Side chain choices for a minibinder against a nucleotidyltransferase domain

How can one small protein complement a surface that mixes aromatic and aliphatic side chains with charges of both signs? Covering nonpolar groups is generally favorable, but polar groups stripped of water need new partners. A site on a nucleotidyltransferase domain-containing protein from Alphaproteobacteria poses this problem to a 66-residue helical minibinder.

The target sequence is: MTISDADLSAMSATLVETIHPERIILFGSLARGTANEDSDIDLLVVVDEGFQERSRWRELLKIRKLLAPFPMPKDILLYSRDEVARWQHSANHIITHALREGRPLYERH

The starting binder is: MAEMIIRLLEEAQRNGSSLEDAYKKAVAEASGEDAAALRATYERYKKKFADLSKDQLMRVVLAEFL

Computed backbone of the complex, before any changes:
């Protein structure tokens, strides 16, 4: 089953309502236009605050629970705005990989 | 399995240990079915993200089980 733009919009809206991200970027085969029925949904979720005072992994668990009603397999990356700024030009970082092929589903303002 | 993964990830962050070490501990602590799932996910993501550093690869592998 191929994921629709309506599904992507619904996933974006769900995250925006609860975690108020700066950006949500779709990457991977869906962004490249090469997806099939077995493809994951690859999302980079960028948030304002870093993870010095809160657990990144517990926030990611919260996000995965919010998106659980969407049955497609999901790869979800969670990074702060400052982490994206720091690593966006690095050769071997998942952030750079995601930004290179990604397109925005949501950008604040 | 999510709480085991979170514990190991937070432990690695606290100790400055590699995420590869966290992955190895997860496989060692897991049941046979969960260990097999961890290894299968590692092999899949190794192919999917061939140009990632080992630490970034382990991050996406472990995050799958949250």
């Amino acid at each position: 089953m191929t994921i629709s733009d309506a599904d992507l919009s619904a996933m974006s809206a769900t995250l925006v309502e609860t975690i108020h991200p700066e950006r949500i970027i779709l990457f991977g085969s869906l962004a490249r236009g090469t997806a099939n029925e077995d493809s994951d949904i690859d999302l980079l979720v960028v948030v304002d605050e870093g993870f010095q005072e809160r657990s990144r992994w517990r926030e990611l668990l919260k996000i995965r629970k919010l998106l659980a009603p969407f049955p497609m397999p999901k790869d979800i990356l969670l990074y702060s705005r400052d982490e994206v700024a720091r690593w966006q030009h690095s050769a071997n970082h998942i952030i750079t990989h995601a930004l290179r092929e990604g397109r925005p589903l949501y950008e604040r303002h | 399995m999510a709480e085991m993964i979170i514990r190991l990830l937070e432990e690695a962050q606290r100790n400055g240990s590699s995420l590869e070490d966290a992955y190895k501990k997860a496989v060692a602590e897991a049941s046979g079915e969960d260990a097999a799932a961890l290894r299968a996910t590692y092999e899949r993501y190794k192919k999917k993200f061939a140009d990632l550093s080992k630490d970034q690869l382990m991050r996406v592998v472990l995050a799958e089980f949250l």

None of these binders has been made or assayed, so all structures and outcomes are computed. Each mutant is compared with the parent sequence, the best design up to that point, and its substitutions are dropped unless stated otherwise.

Is binding tighter or looser after E3W with E64D? Much looser, by prediction. In the parent, binder Glu3 in helix 1 forms a salt bridge with target Arg58, and binder Glu64 in helix 4 lies near target Asp75. Tryptophan cannot keep that bridge, and aspartate retains the like charge. The mutant has no reliable modelled pose, and neither substitution can be blamed alone.

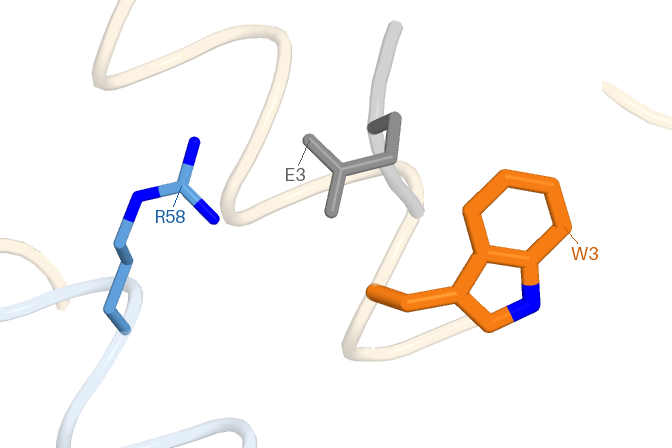
E3W is overlaid on the parent's pose near target Arg58, with the old side chain gray, the new one orange and the target blue. Throughout, dashed lines are the polar contacts of just the one model drawn; the text goes by what most predictions agree on, which may be fewer bonds.

Does the mutant carrying S53P and A63E lose or gain affinity? It is predicted to gain a great deal. In a binder loop, Pro53 rests against target Asn92, replacing a backbone hydrogen bond. In helix 4, Ala63 only grazes the target, whereas Glu63 hydrogen-bonds to target Trp57 and lies against both that ring and Leu60. Binder Glu10 and Gln13 also reach Trp57. The credit cannot be divided, and both substitutions enter the parent sequence.

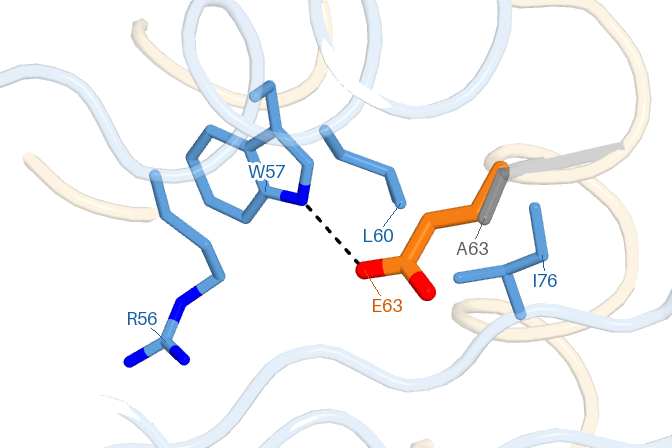
A63E is shown with target Arg56, Trp57, Leu60 and Ile76.

Should L66E count as a gain-of-binding mutant? No, predicted binding falls sharply. The binder's terminal Leu66 covers target Trp57 and Leu60 while its backbone hydrogen-bonds to target Arg64. The mutant cannot be placed with confidence, but a carboxylate probably suits this nonpolar patch poorly.

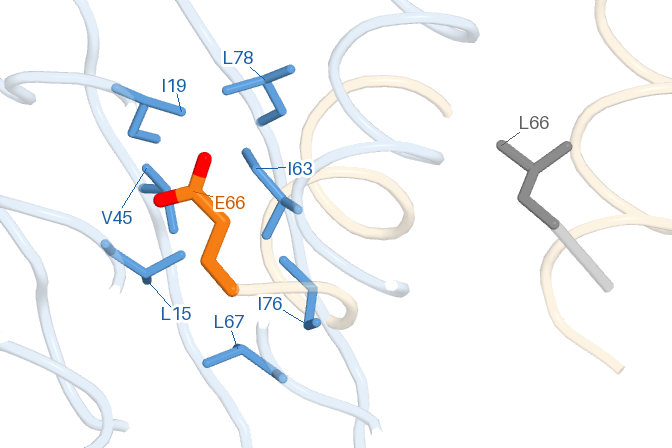
L66E is overlaid on the parent's pose, with target residues including Ile63, Leu67 and Ile76.

How do P53K and Q56D together change affinity? They are expected to lower it greatly. Binder Pro53 touches target Asn92, and binder Gln56 in helix 4 hydrogen-bonds to the backbone of target Asn92 and Ile94. Aspartate is shorter and lacks glutamine's donor group, which may matter, but without a dependable pose or separate mutants the cause stays open.

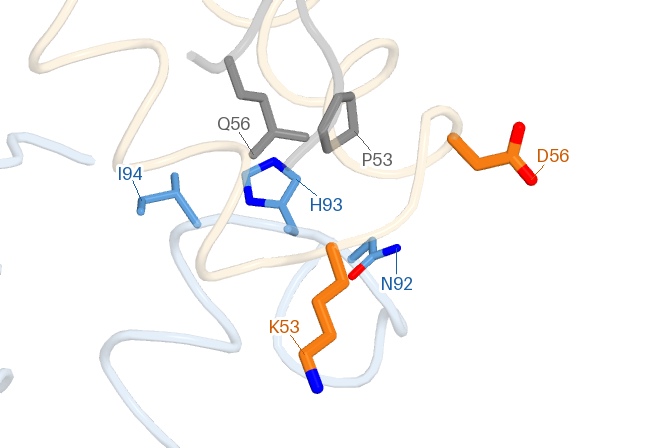
Q56D and P53K are overlaid on the parent's pose beside target Asn92, His93 and Ile94.

Does binding survive Q56T intact? No, it weakens greatly in the model. Binder Thr56 touches target Ile94 but gives up both of glutamine's hydrogen bonds to the target backbone, along with its contact with target His93. Threonine seems too short to span this loop.

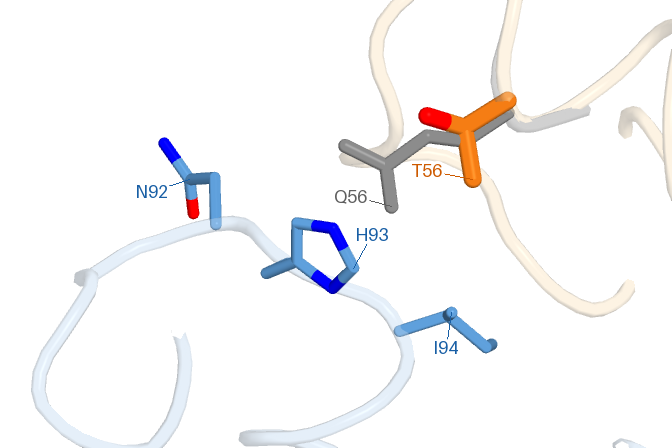
Q56T is shown with target Asn92, His93 and Ile94.

Would R59L be a step backward? No, it is a predicted step forward. Binder Arg59 in helix 4 lies against target Tyr79 and Arg56, putting two positive charges together. Leu59 instead meets target Trp57, so the gain plausibly combines relief from repulsion with nonpolar contact. R59L joins the parent sequence.

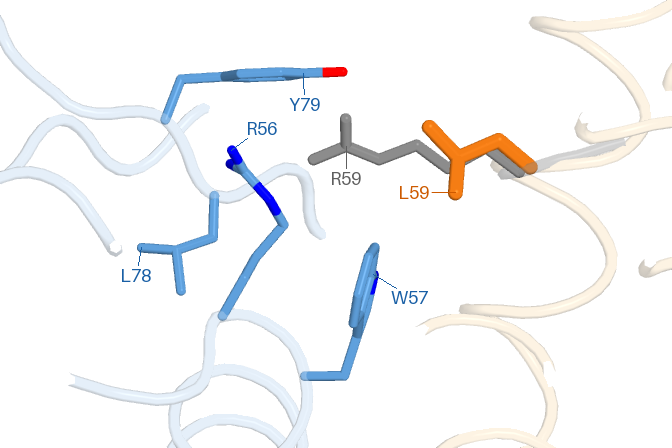
R59L is shown with target Arg56, Trp57, Leu78 and Tyr79.

Is binding tighter or looser after L9G? It is computed to be much looser. Binder Leu9 in helix 1 leans on target Trp57, while glycine offers only a backbone hydrogen bond. Binder Ile5 and Leu19 now reach the ring, but Glu10 and Gln13 leave it. The rearrangement apparently cannot replace leucine, and glycine may also destabilize the helix.

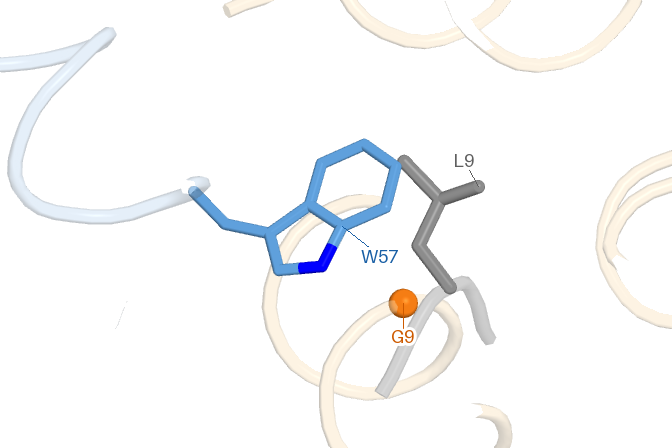
L9G is shown with target Trp57.

Does E3D lose or gain affinity relative to the parent? It is predicted to lose affinity. Either acid at binder position 3 pairs with target Arg58, so the contacts do not explain the difference. Aspartate's lower helix propensity is one possibility.

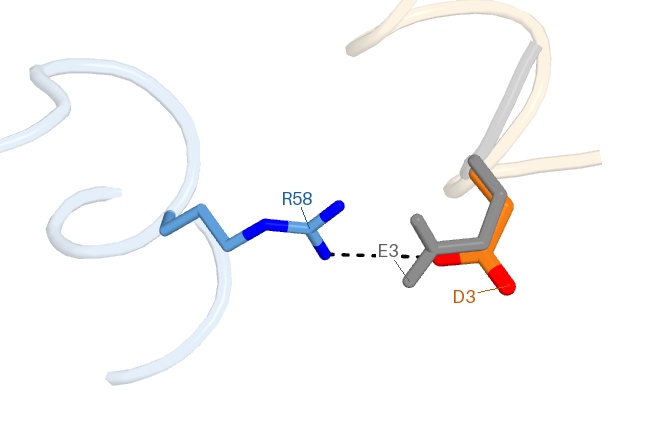
E3D is shown with target Arg58.

Is E63G a gain-of-binding substitution? No, the modelled loss is large. Glycine forfeits binder Glu63's hydrogen bond to target Trp57 and scarcely reaches target Leu60. Binder Ile6, Glu10 and Gln13 also lose Trp57, suggesting that Glu63 helps hold the ring against helix 1.

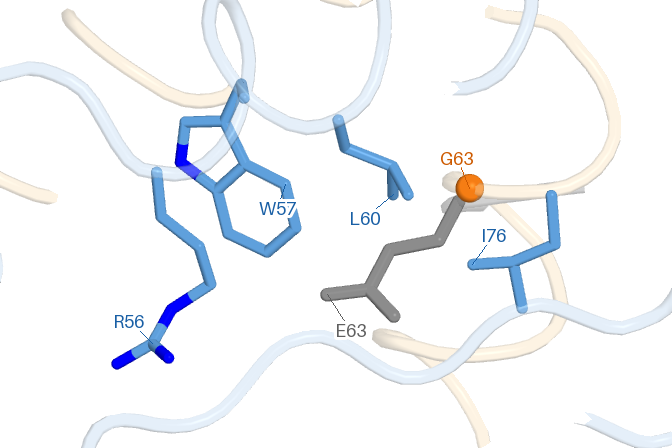
E63G is shown with target Arg56, Trp57, Leu60 and Ile76.

How does Q56N change affinity? It lowers predicted affinity steeply. Binder Asn56 still touches target His93 and hydrogen-bonds to the backbone of Ile94, but the bond to target Asn92 is gone. With one methylene fewer, the same amide apparently cannot reach both partners.

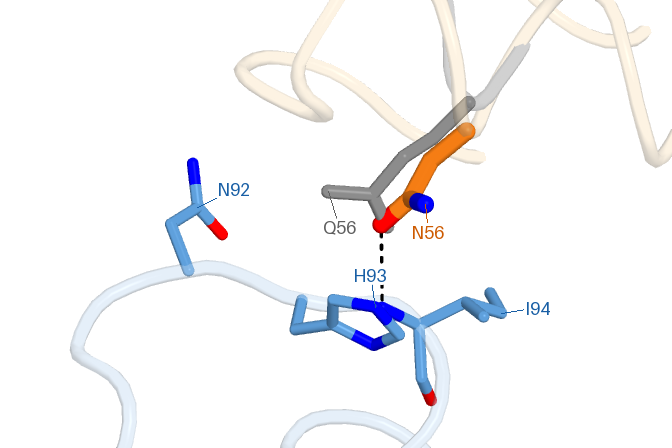
Q56N is shown with target Asn92, His93 and Ile94.

Does binding survive Q13V with F49H? No, it is predicted to weaken severely. Binder position 13 touches target Trp57 with either side chain. In a binder loop, Phe49 contacts target Phe27, Ile94 and His97, whereas the more polar His49 keeps only Ile94. That points toward F49H, though the pair does not isolate it.

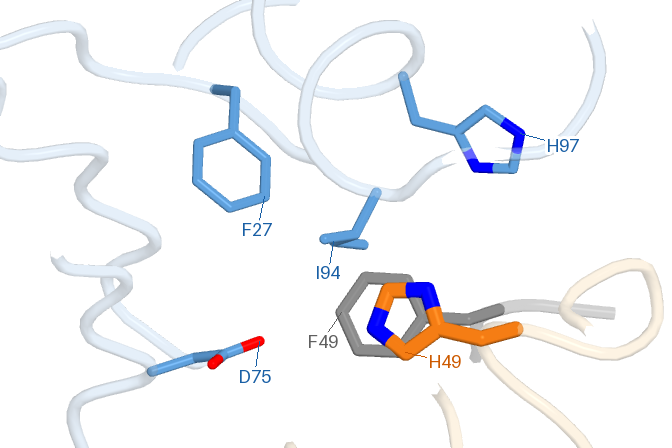
F49H is shown with target Phe27, Asp75, Ile94 and His97.

Would I6V be a step backward? Yes, a long one in the model. Binder Ile6 in helix 1 sits against target Trp57 and Arg58, while valine contacts target Arg58 and Leu61 but misses the ring. One carbon's worth of reach toward the tryptophan seems to matter.

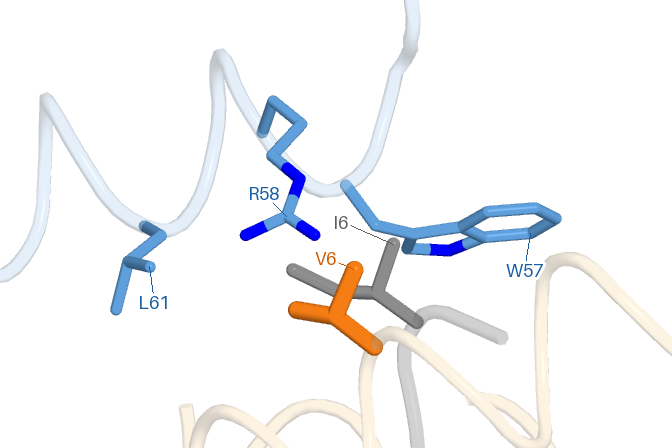
I6V is shown with target Trp57, Arg58 and Leu61.

Is binding tighter or looser after R44A? Looser, by prediction. Binder Arg44 in helix 3 forms a salt bridge with target Asp40, and alanine makes no lasting contact. The missing charge pair is the likely cost, although binder Phe49 also slips off target Phe27.

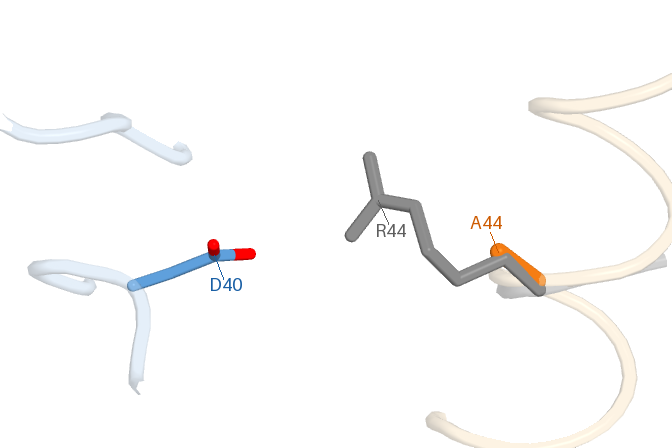
R44A is shown with target Asp40.

Does I6L lose or gain affinity? It loses computed affinity. Binder Leu6 keeps isoleucine's contacts with target Trp57 and Arg58, but Arg58 switches its salt bridge from binder Glu3 to Glu10. The different branching may fit less well, though the contacts give no clear cause.

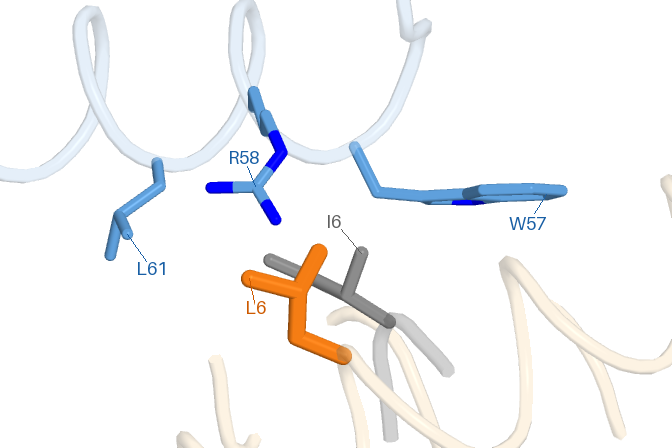
I6L is shown with target Trp57, Arg58 and Leu61.

Should E64R count as a gain-of-binding mutant? Yes, predicted binding improves. Binder Glu64 pairs with target Arg64 but lies near the like charge of target Asp75. The new arginine trades that pairing for salt bridges with target Asp40 and Asp75, and keeps the backbone hydrogen bond to target Arg64. A positive charge appears to suit this acidic patch better, and E64R joins the parent sequence.

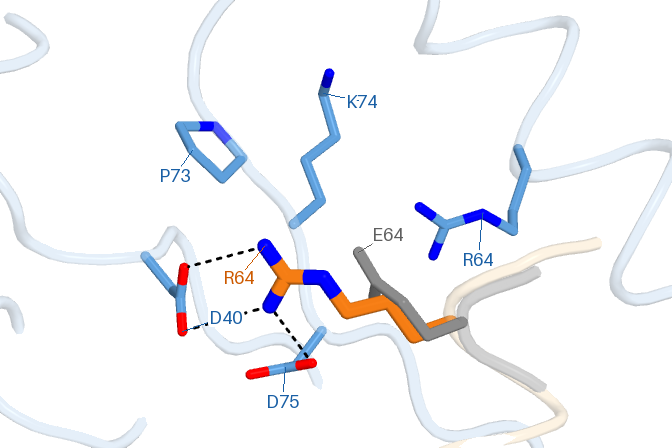
E64R is shown with target Asp40, Arg64, Pro73, Lys74 and Asp75.

How does A28K change affinity? It is expected to leave it about the same. Binder position 28 lies in helix 2, where neither alanine nor lysine makes a persistent contact with the target.

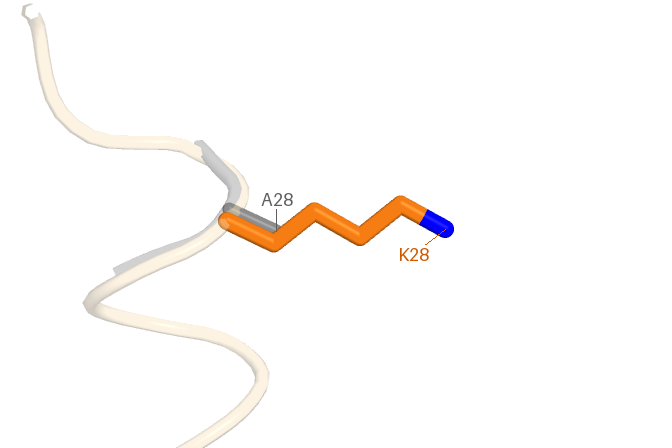
A28K is shown with no target residue near enough to draw.

Does binding survive Q56N in the updated parent? No, it again weakens greatly in the model. Binder Asn56 holds the backbone of target Ile94 but loses Asn92 and, this time, His93. The repeated result supports a need for glutamine's length.

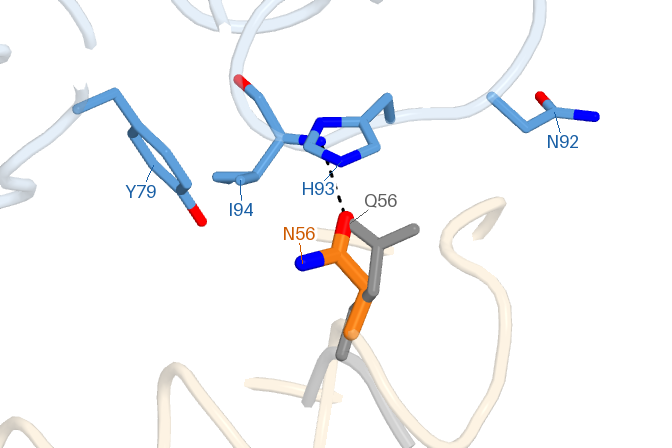
Q56N is shown with target Tyr79, Asn92, His93 and Ile94.

Would E10L be a step backward? Yes, predicted binding is far worse. Binder Glu10 in helix 1 both touches target Trp57 and hydrogen-bonds to target Ser55. Leucine preserves only the ring contact, which suggests that the polar tip matters here.

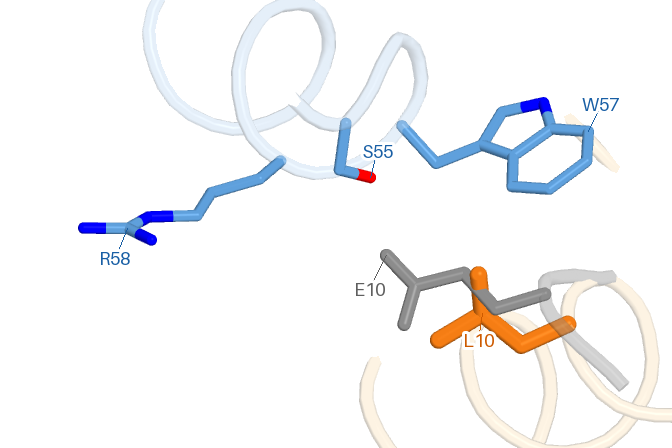
E10L is shown with target Ser55, Trp57 and Arg58.

Is binding tighter or looser after K48E with L66E? It is predicted to be much looser. Binder Lys48 in helix 3 bridges target Asp40, Asp42 and Asp75, which would probably repel a glutamate, and binder Leu66 covers target Trp57 and Leu60. No trustworthy pose emerges, but L66E alone already has that effect, so the cost of K48E is unknown.

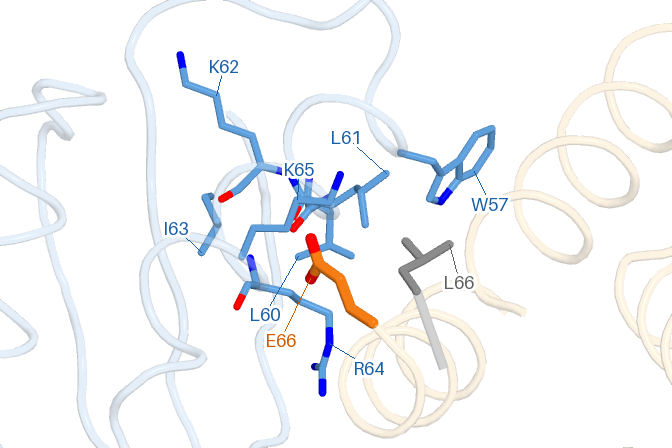
L66E is overlaid on the parent's pose, with target residues including Trp57, Leu60, Leu61 and Arg64.

The best design overall carries S53P, R59L, A63E and E64R, and is predicted to bind far better than the start, with a confidently modelled interface. Its sequence is: MAEMIIRLLEEAQRNGSSLEDAYKKAVAEASGEDAAALRATYERYKKKFADLPKDQLMLVVLERFL

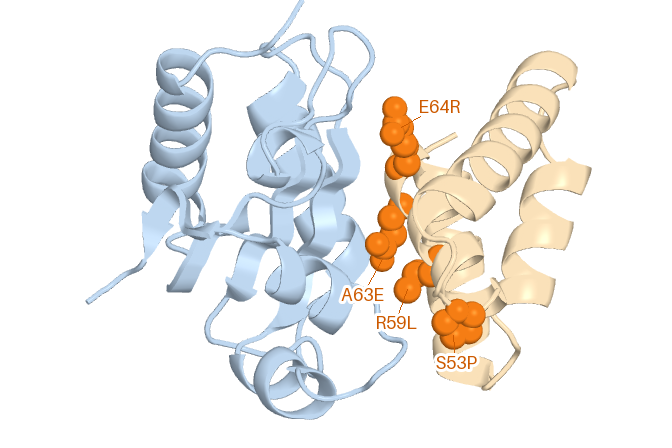
The whole complex shows the target in pale blue, the binder in pale orange and the side chains that differ from the start as orange spheres.

The predictions favor a binder that surrounds target Trp57 from two helices. Binder Ile6, Leu9, Leu59 and the terminal Leu66 supply nonpolar bulk, while Glu10 and Glu63 combine ring contact with hydrogen bonds. At the target's Asn92 to Ile94 stretch, they favor binder Gln56, long enough for two bonds to the backbone. Binder Phe49 and Pro53 sit alongside, though neither is varied alone.

The favored charges follow the local surface: binder Arg44, Lys48 and Arg64 face the target's aspartates, and binder Glu3 faces target Arg58. The predictions argue against shortening side chains at binder positions 3, 6, 9, 44, 56 and 63, removing the polar tip at 10, putting an acid at 66, or leaving like charges beside target Arg56 and Asp75.